Fitting a minibinder to the surface of a GAF domain

The surface this binder covers is mostly loops, with hydrophobic side chains lying beside a run of acidic ones. It belongs to a GAF domain-containing protein from a Bacteroidota bacterium.

Target sequence: MRRKKRKFSVCNMETSFTEILNSNQSREEKLRLAAEKIRQLKGYSWVGIYDVGDKEITNLAWAGRSEPVIHSFPKDKGLNGRAVMKKQSVIVNDIDKDEDYLLTFTNTQSEIVAPVFDASGRQIVATIDVESEMENAFANEDVIFLEDCARQISGLWSE

Starting minibinder, 65 residues: LRIFKPFRNYKPKNRQFRHVMESFSRLFEDDESEEAEEDAEGIVDALKEGGADAAADYLRDVLRQ

The binder's second helix lies along the target's stretch from I95 to T106, while its fourth reaches E67, V69, I70 and T106. All structures and binding outcomes here are predictions from modelled complexes, not measurements. Each trial mutates the current lead, the best design so far, and is compared with it.

Problem: We change D to G at position 53 and A to G at position 56, in the fourth helix. D53 hydrogen-bonds to target T106, and A56 grazes target V69, L103 and T106. Does this cost us any binding?

Solution: Yes, predicted binding falls sharply. The hydrogen bond disappears, and G56 only brushes V69. Glycine may also loosen the helix, though the mutations' effects cannot be separated.

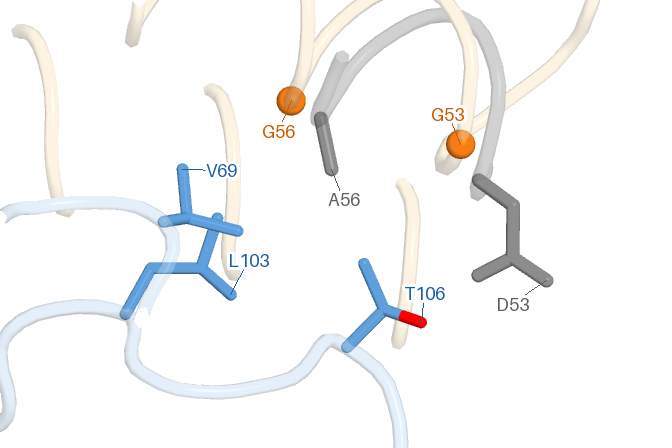
D to G at 53 and A to G at 56, with old side chains gray, new ones orange, and target V69, L103 and T106 blue. Only one of the repeated predictions is pictured each time, with dashes for its possible hydrogen bonds; the description keeps to bonds found in a majority of the models.

Problem: A52, in the same helix, rests against target T106. Would A to P at position 52 disrupt binding?

Solution: Yes, modelled binding weakens. Proline still meets T106, so the contacts don't explain the loss. Its rigid backbone may suit this spot poorly.

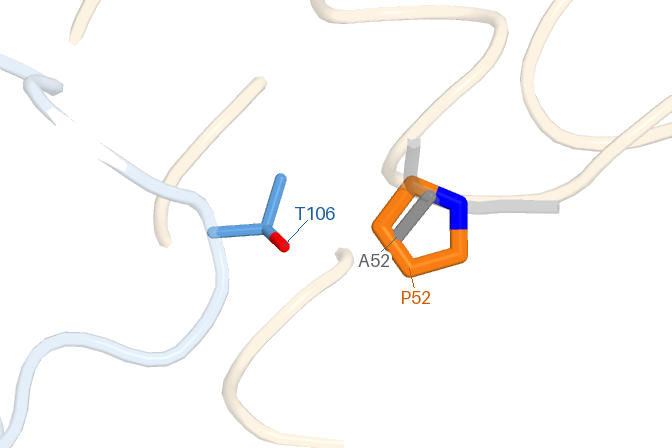
A to P at 52, beside target T106.

Problem: L27, in the second helix, nestles against target I70 and L102. After L to F at position 27, does the binder hold on more or less avidly?

Solution: Far less avidly, the prediction says, and no reliable bound arrangement emerges. The aromatic ring may be too bulky for the space leucine fills.

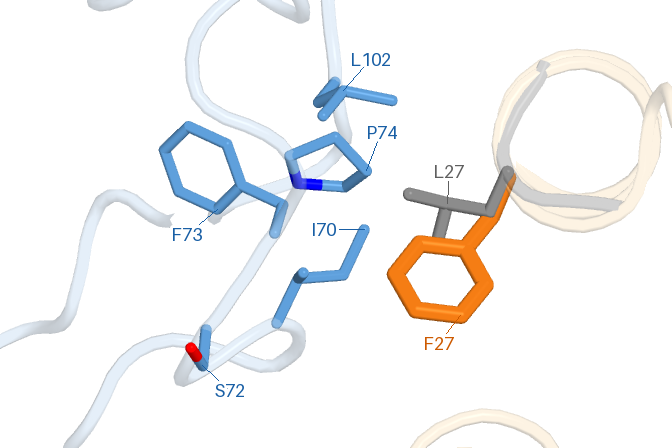
L to F at 27, overlaid on the earlier pose near target I70, F73 and L102.

Problem: In the second helix, H19 touches target I95, D96 and Y101 and hydrogen-bonds to D96. S23 meets target L102 and L103, bonding to the latter's backbone. Which way does binding move with H to Y at position 19 and S to M at position 23?

Solution: Steeply downward in the model, which cannot place the binder with confidence. Either larger side chain could crowd a closely fitted polar contact.

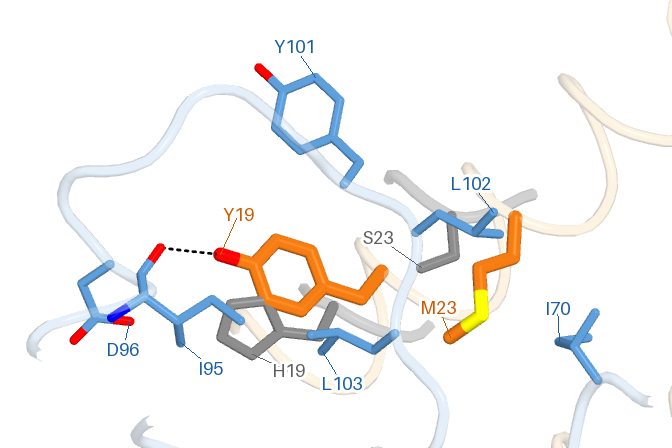
H to Y at 19 and S to M at 23, with target I95, D96, Y101, L102 and L103.

Problem: I43, in the third helix, has no lasting contact with the target. What is the effect of I to V at position 43?

Solution: Favourable: predicted binding improves, and this becomes the current lead. Valine doesn't engage the target either, so any benefit is presumably indirect, perhaps through the binder's own packing.

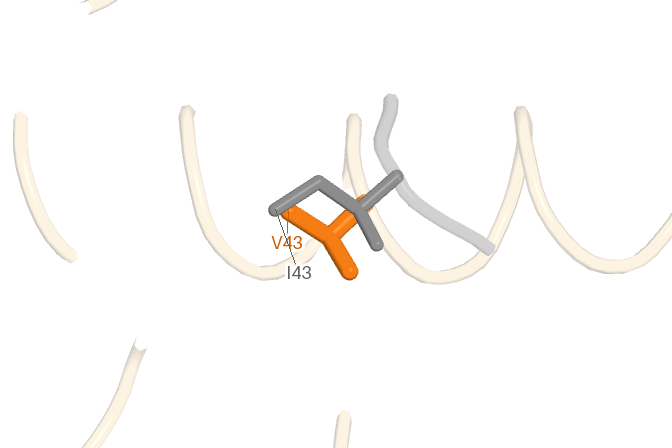
I to V at 43, with no target residue close enough to draw.

Problem: R18, in the second helix, forms a salt bridge with target D96, and D53 bonds to target T106. Is R to I at position 18 with D to W at position 53 harmful or helpful?

Solution: Very harmful, by prediction. I18 lets go of the target, and W53 merely skims target R65 and T106. Binder Q16 gains contact with N107 and binder R60 bridges to E67, but these apparently cannot replace the lost polar links.

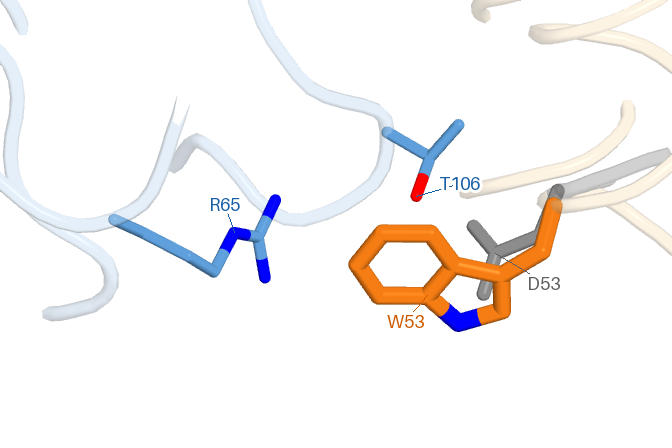
D to W at 53, near target R65 and T106.

Problem: F17 sits in the second helix without steadily touching the target. Does F to E at position 17 cost us anything?

Solution: No, the design gains predicted binding, and E17 joins V43 in the current lead. No direct contact explains this. Glutamate may simply suit the helix or its surroundings better than an oily ring.

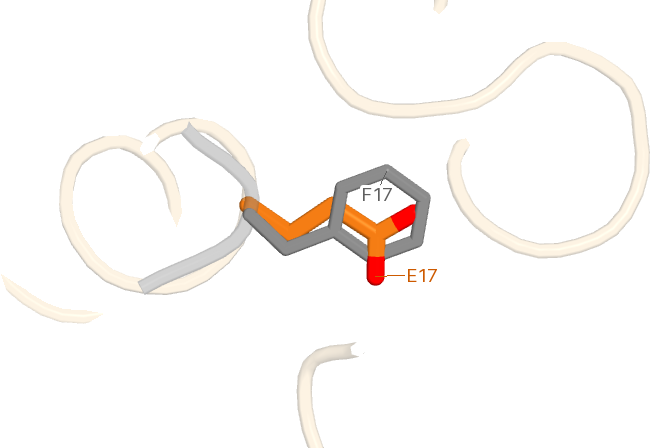
F to E at 17, with no target residue within drawing range.

Problem: R26, in the second helix, lies against target E99 and D100 and hydrogen-bonds to the backbone of E99 and Y101. Its own backbone bonds to target K77. Would R to Y at position 26 disrupt binding?

Solution: Yes, computed binding declines. Tyrosine keeps the K77 bond, touches K77, D100 and L102, and bonds to D100, but loses the links to the E99 and Y101 backbone. Arginine's charge and hydrogen-bond donors probably match this acidic loop better.

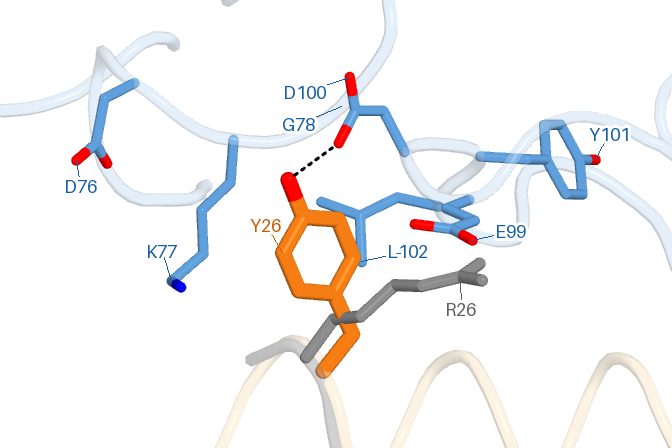
R to Y at 26, among target K77, E99, D100, Y101 and L102.

Problem: In the current lead, L27 leans on target I70 and F73. After L to A at position 27, is binding more or less avid?

Solution: Less avid, the model suggests. Alanine reaches I70 but not F73. Binder A56 and L59 lose contact with V69 and I70 respectively, although S23 and R60 gain bonds to the target backbone. With phenylalanine also disfavoured, this site seems to want a medium-sized hydrophobe.

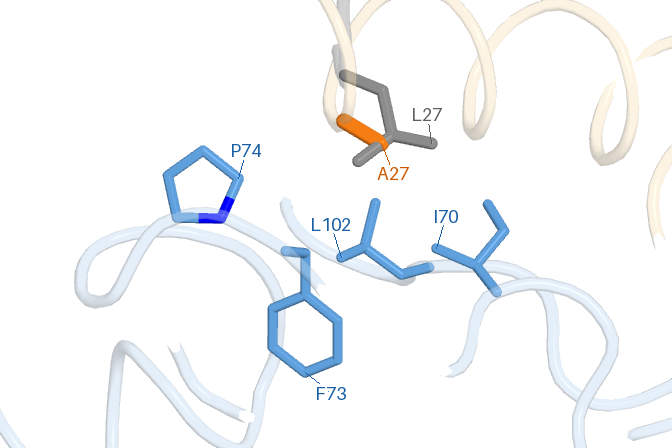
L to A at 27, with target I70, F73, P74 and L102.

Problem: L59, in the fourth helix, presses against target V69 and I70. Which direction does binding move with L to A at position 59?

Solution: Far downward in the prediction, leaving the binder's placement uncertain. A methyl group is probably too small to cover this hydrophobic patch.

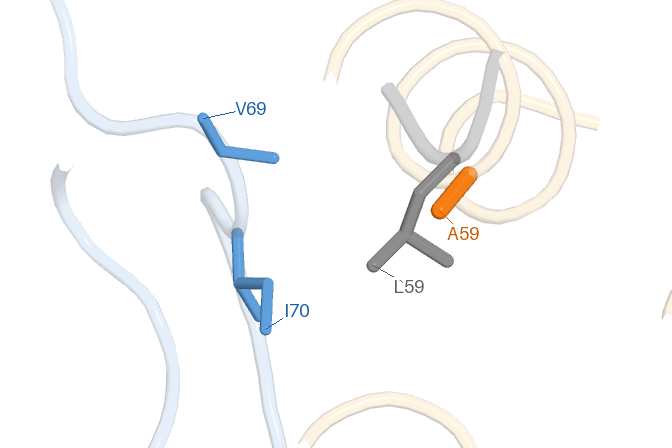
L to A at 59, overlaid on the earlier pose beside target V69 and I70.

Problem: R15, in the second helix, rests on target D96 and forms a salt bridge with it. E29, in the following loop, pairs with target K77. How does binding respond to R to Y at position 15 and E to F at position 29?

Solution: Unfavourably: predicted binding suffers, and the binder docks differently. Y15 meets target R65 and N107 and bonds to S66, while F29 finds target G78, L79 and R82. The lost charge pairs may have helped set the original orientation.

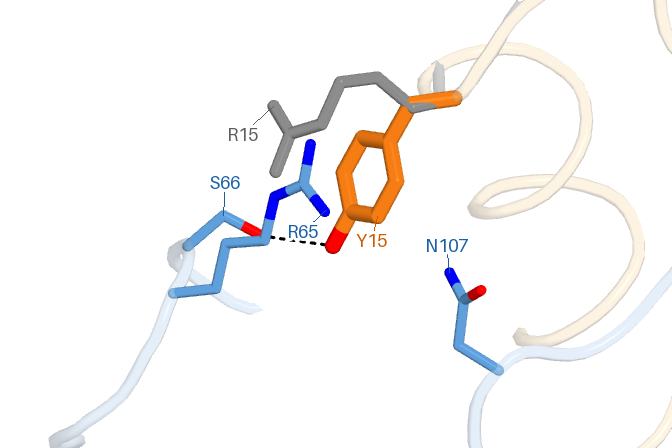
R to Y at 15, with the old binder overlaid on the new pose near target R65, S66 and N107.

Problem: Starting again from R15 and its salt bridge to target D96, is R to K at position 15 harmful or helpful?

Solution: Neither, apparently: predicted binding is about the same, and the current lead stays. Lysine still touches D96 and trades the salt bridge for a hydrogen bond to target Q109. Another long, positive side chain seems adequate here.

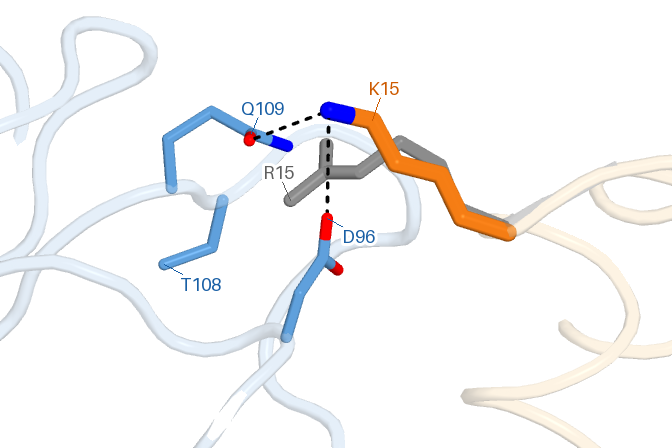
R to K at 15, with target D96, T108 and Q109.

Problem: K5, in the first helix, makes no sustained target contact, while L63, in the fourth, sits against target I70. Do K to R at position 5 and L to A at position 63 cost us binding?

Solution: No, modelled binding improves, and both enter the current lead. R5 stays out of the interface, A63 only grazes I70, and binder R60 gains a hydrogen bond to the backbone of target P68. Trimming the leucine may let the helix settle differently, but neither mutation can take sole credit.

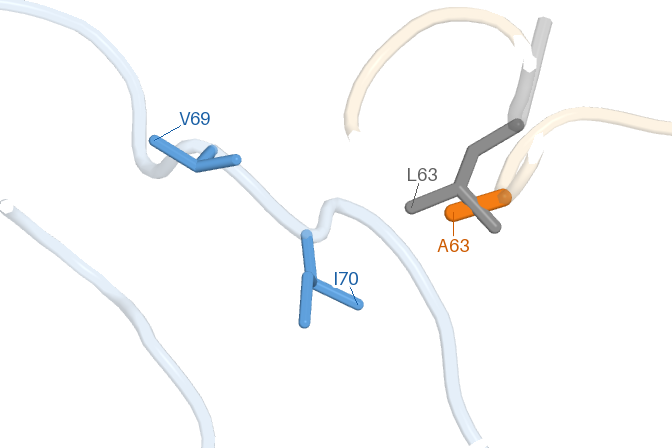
L to A at 63, near target V69 and I70.

Problem: L59 still covers target V69 and I70. Would L to V at position 59 disrupt binding?

Solution: No, predicted binding looks largely undisturbed, and the current lead keeps leucine. Valine retains I70 but not V69, while binder R15 loses its packing against D96 and R26 its bond to K77. A branched hydrophobe seems sufficient where alanine is not.

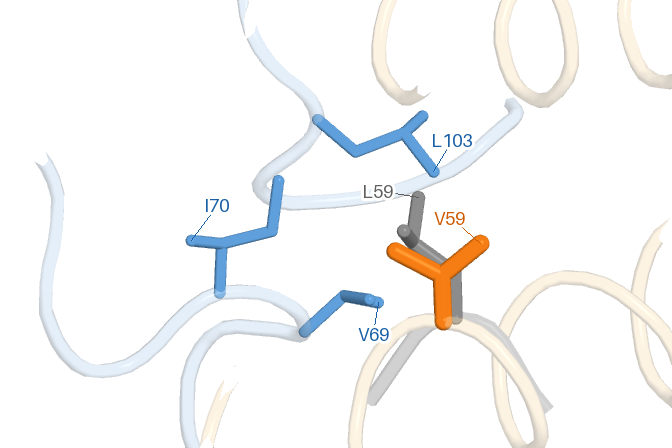
L to V at 59, with target V69, I70 and L103.

Problem: H19 touches target I95 and bonds to D96, while R26 engages target K77 and the loop from D98 to Y101. After H to W at position 19 and R to M at position 26, is binding more or less avid?

Solution: Much less avid, as computed. W19 contacts target I95, D96, Y101 and T106, and M26 contacts D100 and L102, but neither keeps its predecessor's hydrogen bonds. Binder R15 also loses T108 and Q109, and S23 loses L102. Packing seems a poor substitute for polar contacts here.

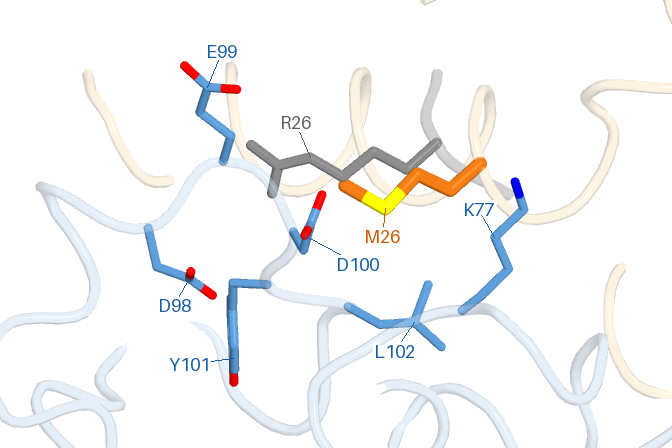
R to M at 26, beside target K77 and D98 through L102.

Problem: R15 now bridges to target D96, touches Q109 and bonds to the T108 backbone. Its neighbour Q16 rests on target T106. What is the effect of R to M at position 15 and Q to H at position 16?

Solution: Unfavourable: expected binding drops. M15 keeps only Q109, while H16 touches T106 and N107. Binder H19, R26 and A56 lose contacts with I95, K77 and V69 respectively. Removing the charge near D96 is a plausible cause, though histidine may contribute.

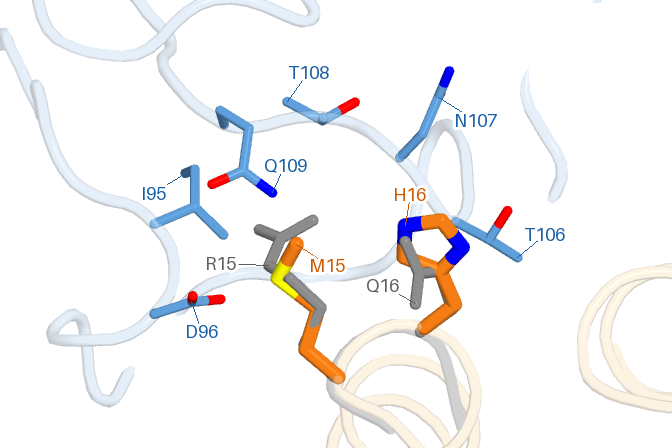
R to M at 15 and Q to H at 16, with target D96 and T106 through Q109.

Problem: Returning to L59, which lies on target V69 and I70, is L to K at position 59 harmful or helpful?

Solution: Severely harmful in the prediction, with no dependable pose. Burying a charge against these nonpolar side chains is probably costly.

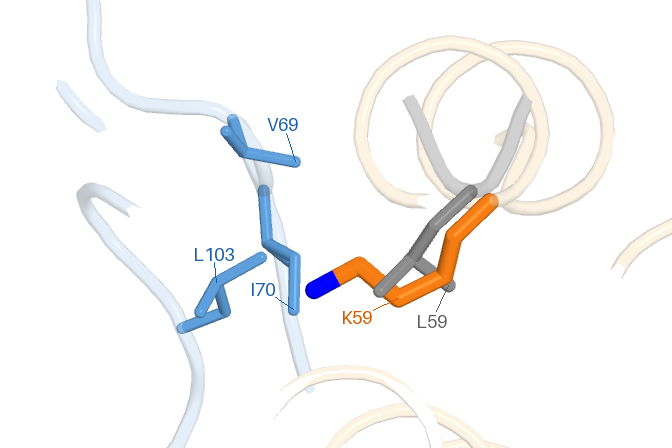
L to K at 59, overlaid on the earlier pose near target V69, I70 and L103.

The best design overall is: LRIFRPFRNYKPKNRQERHVMESFSRLFEDDESEEAEEDAEGVVDALKEGGADAAADYLRDVARQ

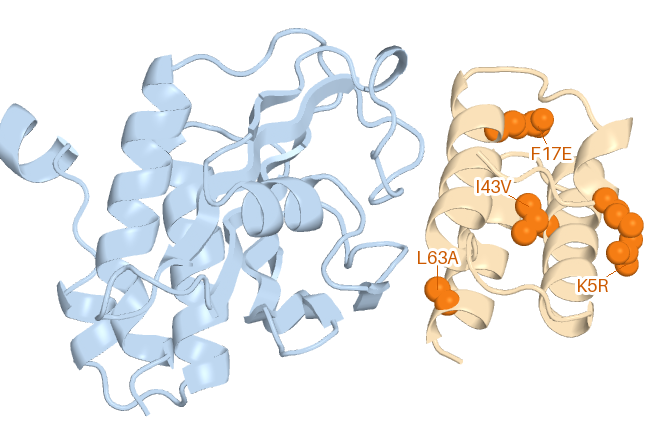
The final complex, with the target pale blue, the binder pale orange, and side chains that differ from the start as orange spheres.

This design carries K to R at position 5, F to E at position 17, I to V at position 43 and L to A at position 63. Its predicted binding is far better than the starting design's, and its interface is modelled with confidence, yet none of the new side chains makes a firm target contact.

The predictions favour a polar face on the second helix, opposite the target's acidic stretch. That means arginine or lysine at binder position 15, and arginine at 26 to bond with the loop backbone. R18 and H19 at target D96, S23 at L103, E29 at K77 and D53 at T106 also look worth keeping, though each is tested only alongside another mutation.

Around target V69, I70 and F73, the predictions favour medium-sized, branched hydrophobes: leucine at binder position 27, and leucine or valine at 59. They argue against alanine at either site, phenylalanine at 27, lysine at 59, proline at 52 and paired glycines in the fourth helix, as well as trading polar contacts for hydrophobic bulk. The modelled gains come from preserving these central contacts while adjusting the interface's edge and the scaffold behind it.